Q: What are the two sequences?

A: The target is a tail terminator protein from Paenibacillaceae: MDMTAAVAALLREEYPECVVLTGEPGAGGSTPKPFIELRELSGSRQSMLGRRYRRQALLVLRYVPAEAPSPTPENAVSGMTDRLYSLMVSVALPGGGLLKGSGMSHERVDGTLLFKWGAAYDGIEVGQEPPLMRSLQEEVVTNG

The starting binder is a nanobody: EVQLVESGGGLVQAGGSLRLSCVASGIISDFGQMAWYRQPPGNERDWVATIRGTTTAYADSVKGRFTVSRDNAKNTLYLQMNSLEPEDTATYYCWDQENPIWGQGTLVTVSS

The predicted pose of the binder on its target:
Amino acid sequence: MDMTAAVAALLREEYPECVVLTGEPGAGGSTPKPFIELRELSGSRQSMLGRRYRRQALLVLRYVPAEAPSPTPENAVSGMTDRLYSLMVSVALPGGGLLKGSGMSHERVDGTLLFKWGAAYDGIEVGQEPPLMRSLQEEVVTNG
Amino acid sequence: EVQLVESGGGLVQAGGSLRLSCVASGIISDFGQMAWYRQPPGNERDWVATIRGTTTAYADSVKGRFTVSRDNAKNTLYLQMNSLEPEDTATYYCWDQENPIWGQGTLVTVSS
């Protein structure tokens, strides 16, 4: 979700003519062209030493170009492909930090573009310090 | 739920101007990305203009003639259309990216 949201924000900023969908396509009706469907194909999270973790995800962007004579759908796909390889090298996360792009590849299918993008980042689990003071020792004991 | 209501369409002569409005109701967090599209008779909907925050963008066919803007106090998106041409004849639709819904549309007819 956070990686998908970060990528969606970047795409919306860079391609204001494109509708960027991160959920079910066409939830409120038919999706106007051009559009990008963005979804997480797979992901993982691995605990690391201390409270660190590694989050990995593989995203798929499906770009459907406008049906216009200039640029043609074929030329629009070609242009978007080149731009995505450059754009997706790094993606800013909300709250700071960068996602480094990896494993990028593409296919062209019936005038559309499928672009795969992998990313990983290391994070720190948010922990809380023990409560400084609680009257009556209300520390919660979880039963497992 | 969010509803969008477009208005301001009508018949205008070539060279004329119109201002379309799109009033959003329901839950709108920050008046995020919204756009105008148009559907000429017998054709698919085409992108016209987008606004997100203060950033705007336009289709090449309308650049320099159309201006998208918004009035936060009125929760309203506008499309100022100047130097209208017969090719601008279409039903114009408002689109809300954060709640992916269409408005009802407003018909603009530009006569020669």

Q: Where do they meet?

A: The target site spans helix residue R12, the loop from Y15 to C18, the strand from V19 to L21, and loop residues running on to P32. Numbering is sequential along each chain, not by an antibody scheme. Every structure and outcome here is computed, and no affinity is measured. Each design is compared with the reference, the best one so far, beginning with the starting nanobody.

Q: How does W95M/Q97V in the binder's CDR3 fare? W95 rests on target V19 and P32, while Q97 touches V19 and hydrogen-bonds to the V20 backbone.

A: It is predicted to weaken binding, and no reliable pose emerges. Losing the broad ring, the hydrogen bond or both could be responsible.

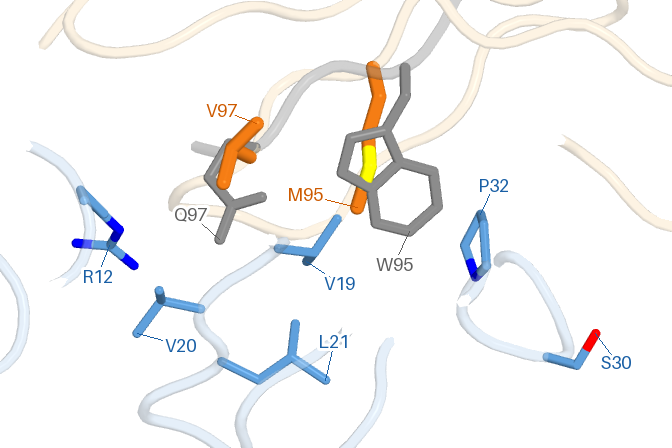
W95M/Q97V near target V19, V20 and P32, with old side chains gray, new ones orange and target residues blue. In every panel, a dashed line is a polar contact in that particular model; the text goes by what most predictions agree on, which may be fewer bonds.

Q: What about Q33R/A57H? In CDR1, Q33 grazes target R12, P16 and C18; in CDR2, A57 lies against P16.

A: The pair is expected to help and becomes the reference. R33 hydrogen-bonds to the target's P16 backbone and leans on V19, while H57 keeps the P16 contact. Arginine's reach may suit this loop, though either change could contribute.

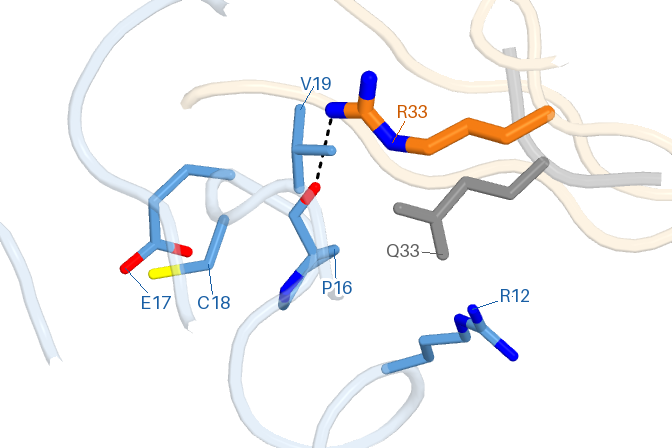
Q33R beside target R12, P16, C18 and V19.

Q: And P100R? This CDR3 proline only brushes target G26 and S30.

A: Predicted binding is essentially unchanged, so the reference stays. R100 skims target L21, A27 and S30, apparently gaining little, and binder T50 loses its hydrogen bond to the P16 backbone.

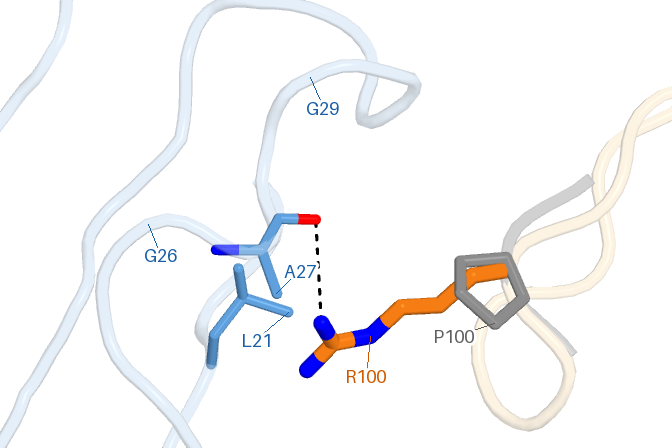
P100R near target L21, G26 and A27.

Q: What does R52D/T55H/W95S/P100R do? In CDR2, R52 presses against the like-charged target R12, and T55 has no lasting contact. W95 covers target V19, T31 and P32; P100 brushes G26 and S30.

A: It is predicted to weaken binding sharply, leaving no dependable pose. Serine cannot cover tryptophan's nonpolar footprint, a plausible cause, but the other changes cloud the picture.

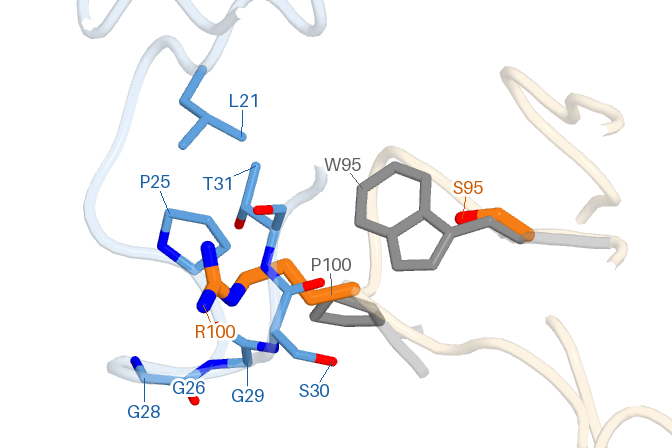
W95S and P100R, laid onto the earlier pose, near target L21, G26, S30 and T31.

Q: How about R33G/R52K/T55M/P100S? R33 holds the target's P16 backbone and touches V19, R52 meets R12, T55 is free, and P100 lightly touches G26 and S30.

A: This set is expected to hurt, and its pose is uncertain. Glycine removes the side chain that held the loop, though it cannot be singled out.

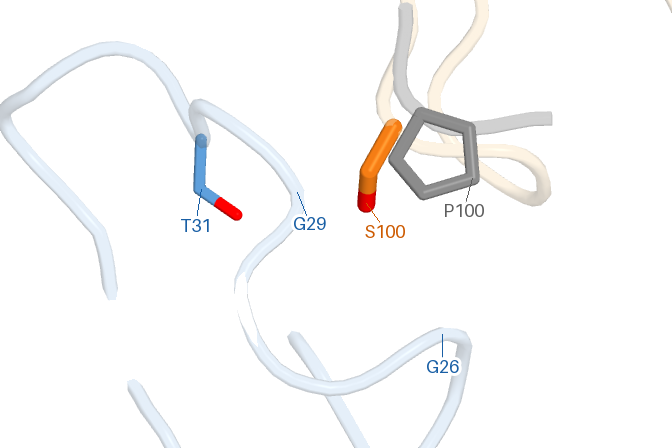
P100S, laid onto the earlier pose, near target G26, G29 and T31.

Q: What of R33E/Q97E? Both old residues touch target V19, with R33 bonding to the P16 backbone and Q97 to that of V20.

A: Together they are predicted to strengthen binding, giving a new reference. Contacts are light: E33 grazes target V19, and E97 grazes R12 and V20. Binder W95 gains a hydrogen bond to the S30 backbone, while T50 loses its own to P16. Added negative charge near target R12 may explain the gain.

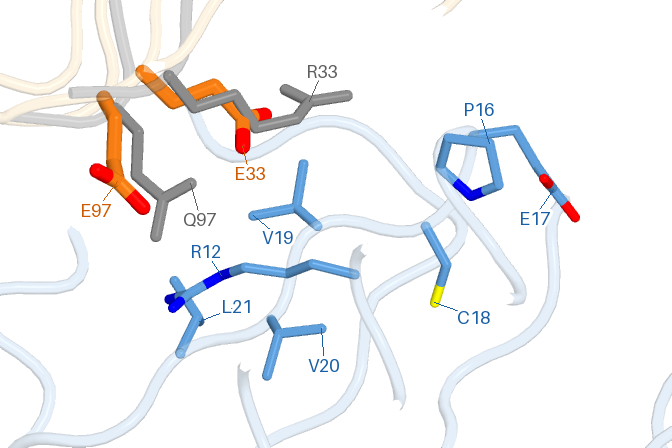
R33E/Q97E near target R12, P16, V19 and V20.

Q: Take H57Y/P100L. H57 now hydrogen-bonds to target E13 and rests on P16, and P100 sits against S30.

A: These changes are expected to hurt. Y57 keeps histidine's contacts, and L100 makes a backbone hydrogen bond to target S30 as W95 loses one there. That exchange does not clearly explain the decline.

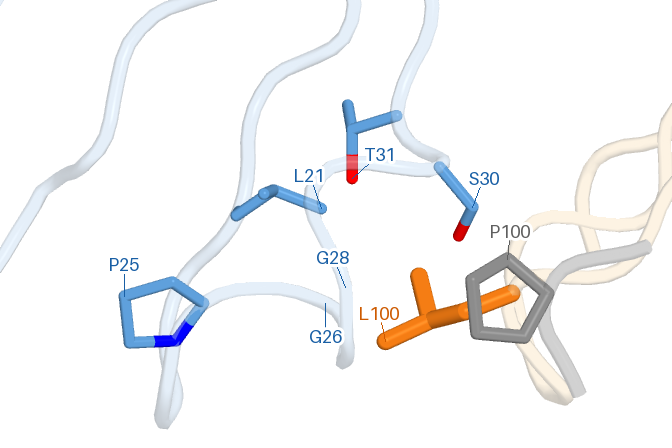
P100L near target L21, G26 and S30.

Q: What does P100R do on this reference, where the proline lies against target S30?

A: Here it is predicted to strengthen binding, and it is carried forward. R100 lies along target L21 and G26, its long chain probably supplying useful contact. The same change was neutral before R33E/Q97E, so its value seems to depend on its surroundings.

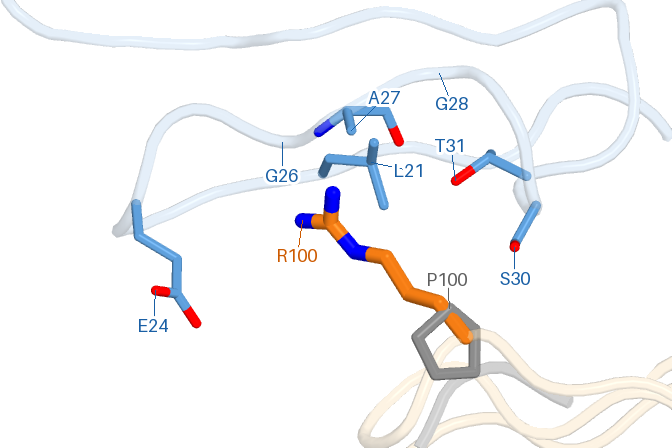
P100R near target L21, E24, G26 and S30.

Q: And D30S/E33R? D30, in CDR1, has no stable target contact, and E33 just reaches target V19.

A: Binding is predicted to weaken. S30 of the binder stays free, while R33 hydrogen-bonds to the target backbone at R12, P16 and C18. Binder T50 regains its P16 bond, but W95 loses its bond and R52 leaves R12. Positive charge beside target R12, and binder E44 nearing target E67, may offset the gains.

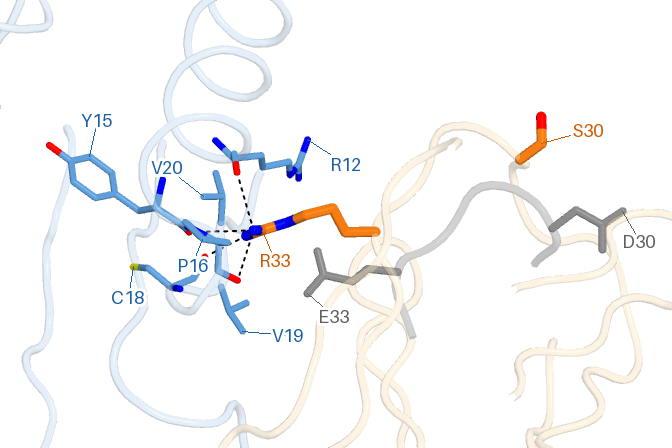
D30S/E33R near target R12, P16 and C18.

Q: What about E33R/T55D, again replacing the light touch on target V19 and a residue with no steady partner?

A: This too is expected to hurt. R33 makes the same backbone bonds, and D55 finds no partner. Binder R52 stops packing on target R12 but remains close, so clustered positive charges may be the cost.

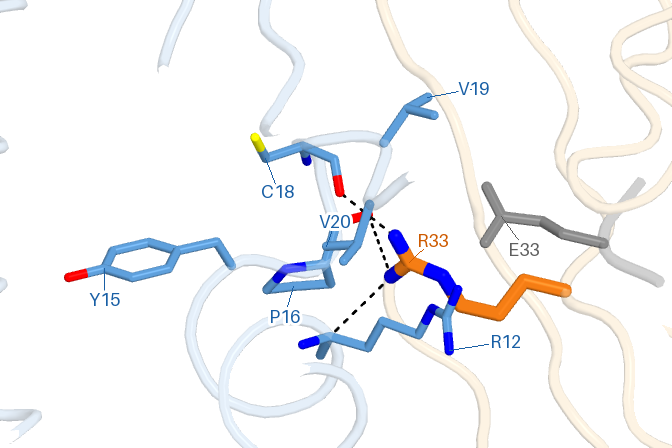
E33R beside target R12, Y15, P16 and C18.

Q: How does R52N/H57A fare? R52 lies against target R12; H57 bonds to E13 and touches P16.

A: A large weakening of binding is predicted, with no trustworthy pose. With E33 contributing little contact, trimming both side chains may leave too little holding this end of the site.

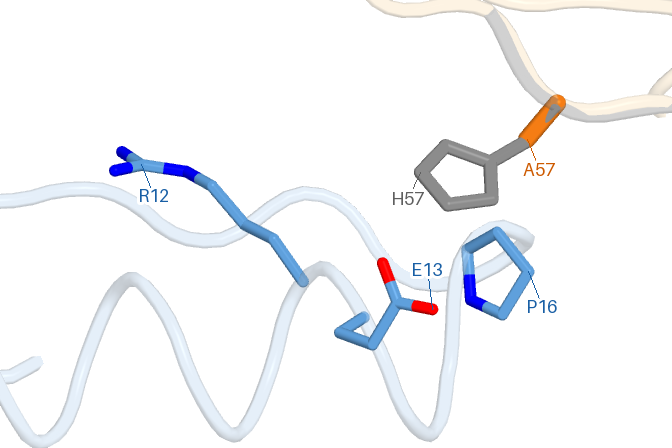
H57A, laid onto the earlier pose, near target R12, E13 and P16.

Q: And the combination D30S/E33R/R52N/H57A? D30 is free, E33 grazes target V19, R52 meets R12, and H57 contacts E13 and P16.

A: It is predicted to strengthen binding and becomes the reference, although each half fared badly alone. R33 hydrogen-bonds to the target backbone at R12, Y15, P16 and C18. N52 grazes R12, A57 rests on P16, and binder S30 stays free. T50 bonds to and packs against target P16, and E97 touches V19, though W95 loses its S30 bond and T31 contact. Plausibly R33 supplies the missing anchor, while removing R52 eases charge crowding.

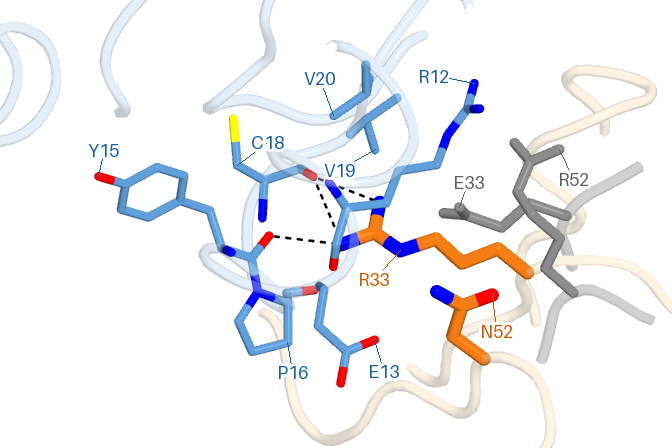
E33R and R52N near target R12, Y15, P16 and C18.

Q: What does T54S do, at a CDR2 position with no lasting target contact?

A: No real difference is expected, and the reference stands. Serine makes no steady contact either, so the missing methyl group probably matters little.

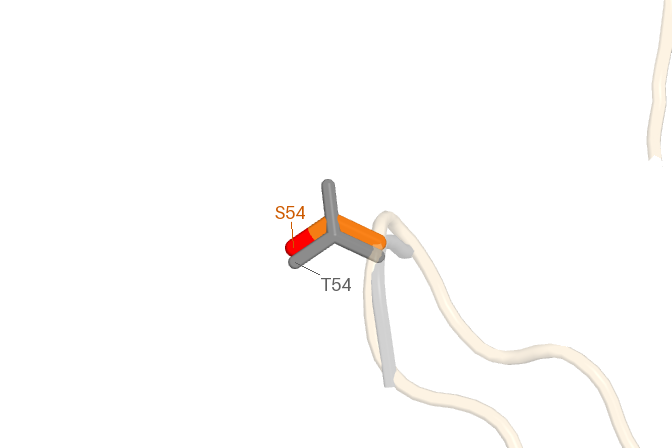
T54S, with no target residue close enough to draw.

Q: How about R33W/W95F? R33 bonds to the target backbone from R12 to C18, and W95 covers V19 and P32.

A: The pair is expected to hurt badly, and no convincing pose is found. Tryptophan cannot reproduce arginine's fan of hydrogen bonds, and phenylalanine offers a smaller ring; either may matter.

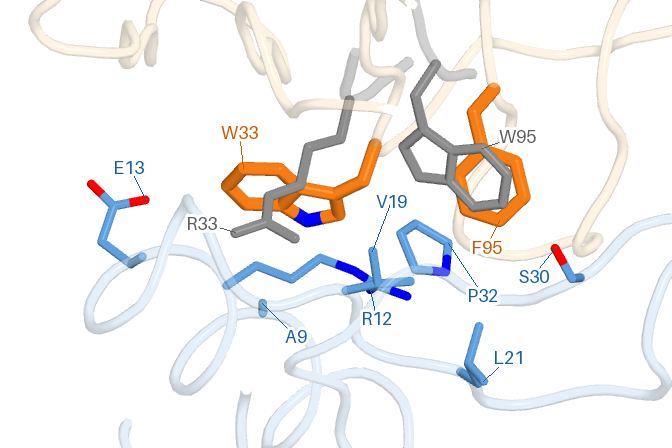
R33W/W95F near target R12, V19 and P32.

Q: And T50I? This CDR2 threonine packs against target P16 and hydrogen-bonds to its backbone.

A: This one change is predicted to weaken binding greatly. I50 still touches P16 but has no hydroxyl for the bond, and R33 loses its link to the target's Y15 backbone. A small polar group seems to matter here, perhaps also by leaving R33 room to settle.

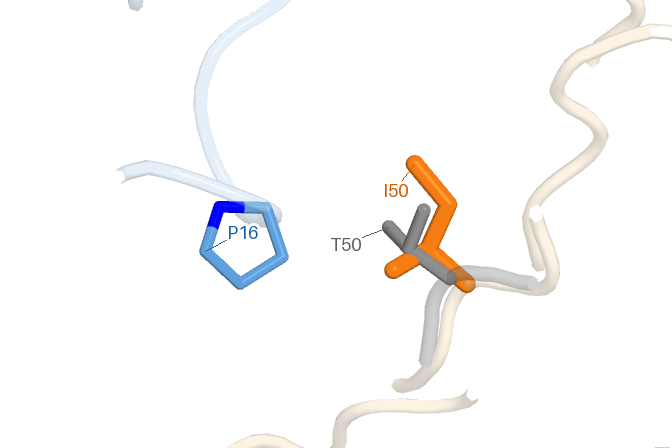
T50I beside target P16.

Q: What of N52S, where the asparagine only grazes target R12?

A: It is expected to hurt. S52 has no steady contact, and binder T50 stops packing on target P16, although W95 gains contact with T31. Asparagine may help position CDR2, but such light contacts explain little.

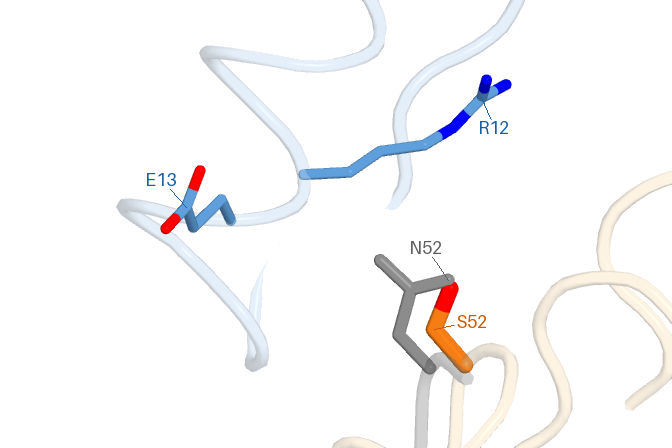
N52S near target R12 and E13.

Q: And F31D/G32A in CDR1, where neither residue has a stable target contact?

A: Predicted binding stays about level, so the changes are not kept. Neither new residue engages the target, which probably explains the tolerance.

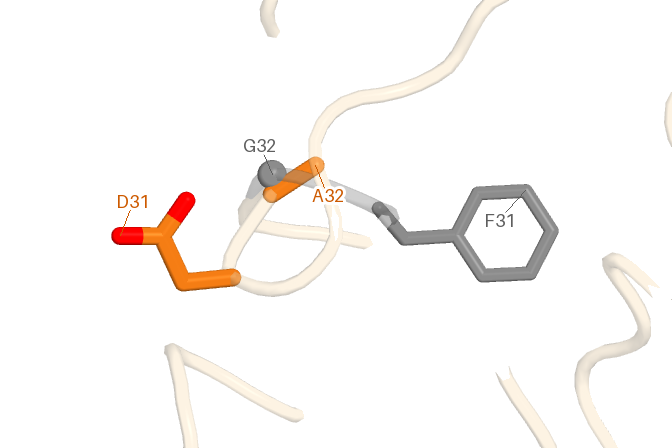
F31D/G32A, with the old binder laid onto the new pose and no target residue close enough to draw.

Q: Which design is best overall?

A: The one carrying D30S/Q33R/R52N/Q97E/P100R relative to the start. It is predicted to bind far more strongly, with moderate confidence in the modelled interface. Its sequence is: EVQLVESGGGLVQAGGSLRLSCVASGIISSFGRMAWYRQPPGNERDWVATINGTTTAYADSVKGRFTVSRDNAKNTLYLQMNSLEPEDTATYYCWDEENRIWGQGTLVTVSS

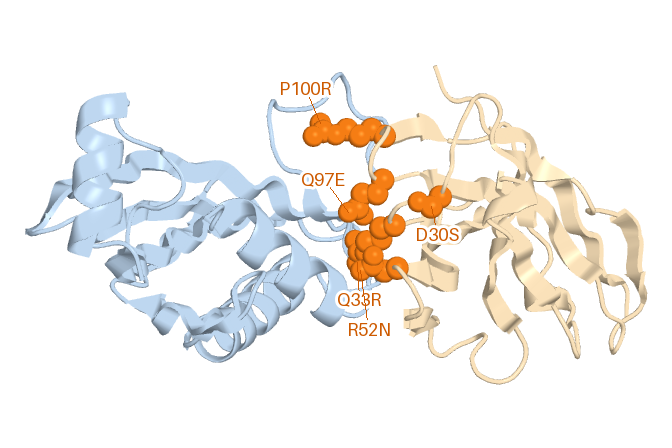
The final complex, target pale blue and binder pale orange, with side chains that differ from the start as orange spheres.

Q: What does this target want from a binder?

A: The predictions favor hydrogen bonds to its backbone, supported by nonpolar packing. Binder R33 and the hydroxyl of T50 hold the target loop around P16, with W47 and A57 packed alongside. Acidic E97 forms a salt bridge with target R12, and long R100 lies on L21 while bonding to the T22 and E24 backbone. Aromatic W95, Y37 and W102 cover target P32, with W95 also on V19 and W102 bonding to the S30 backbone.

They disfavor isoleucine at binder position 50 and serine in place of N52. Replacing W95 fares poorly every time, though it is never changed alone. R33 appears best paired with neutral N52 and small A57, so changes at these positions are best judged together.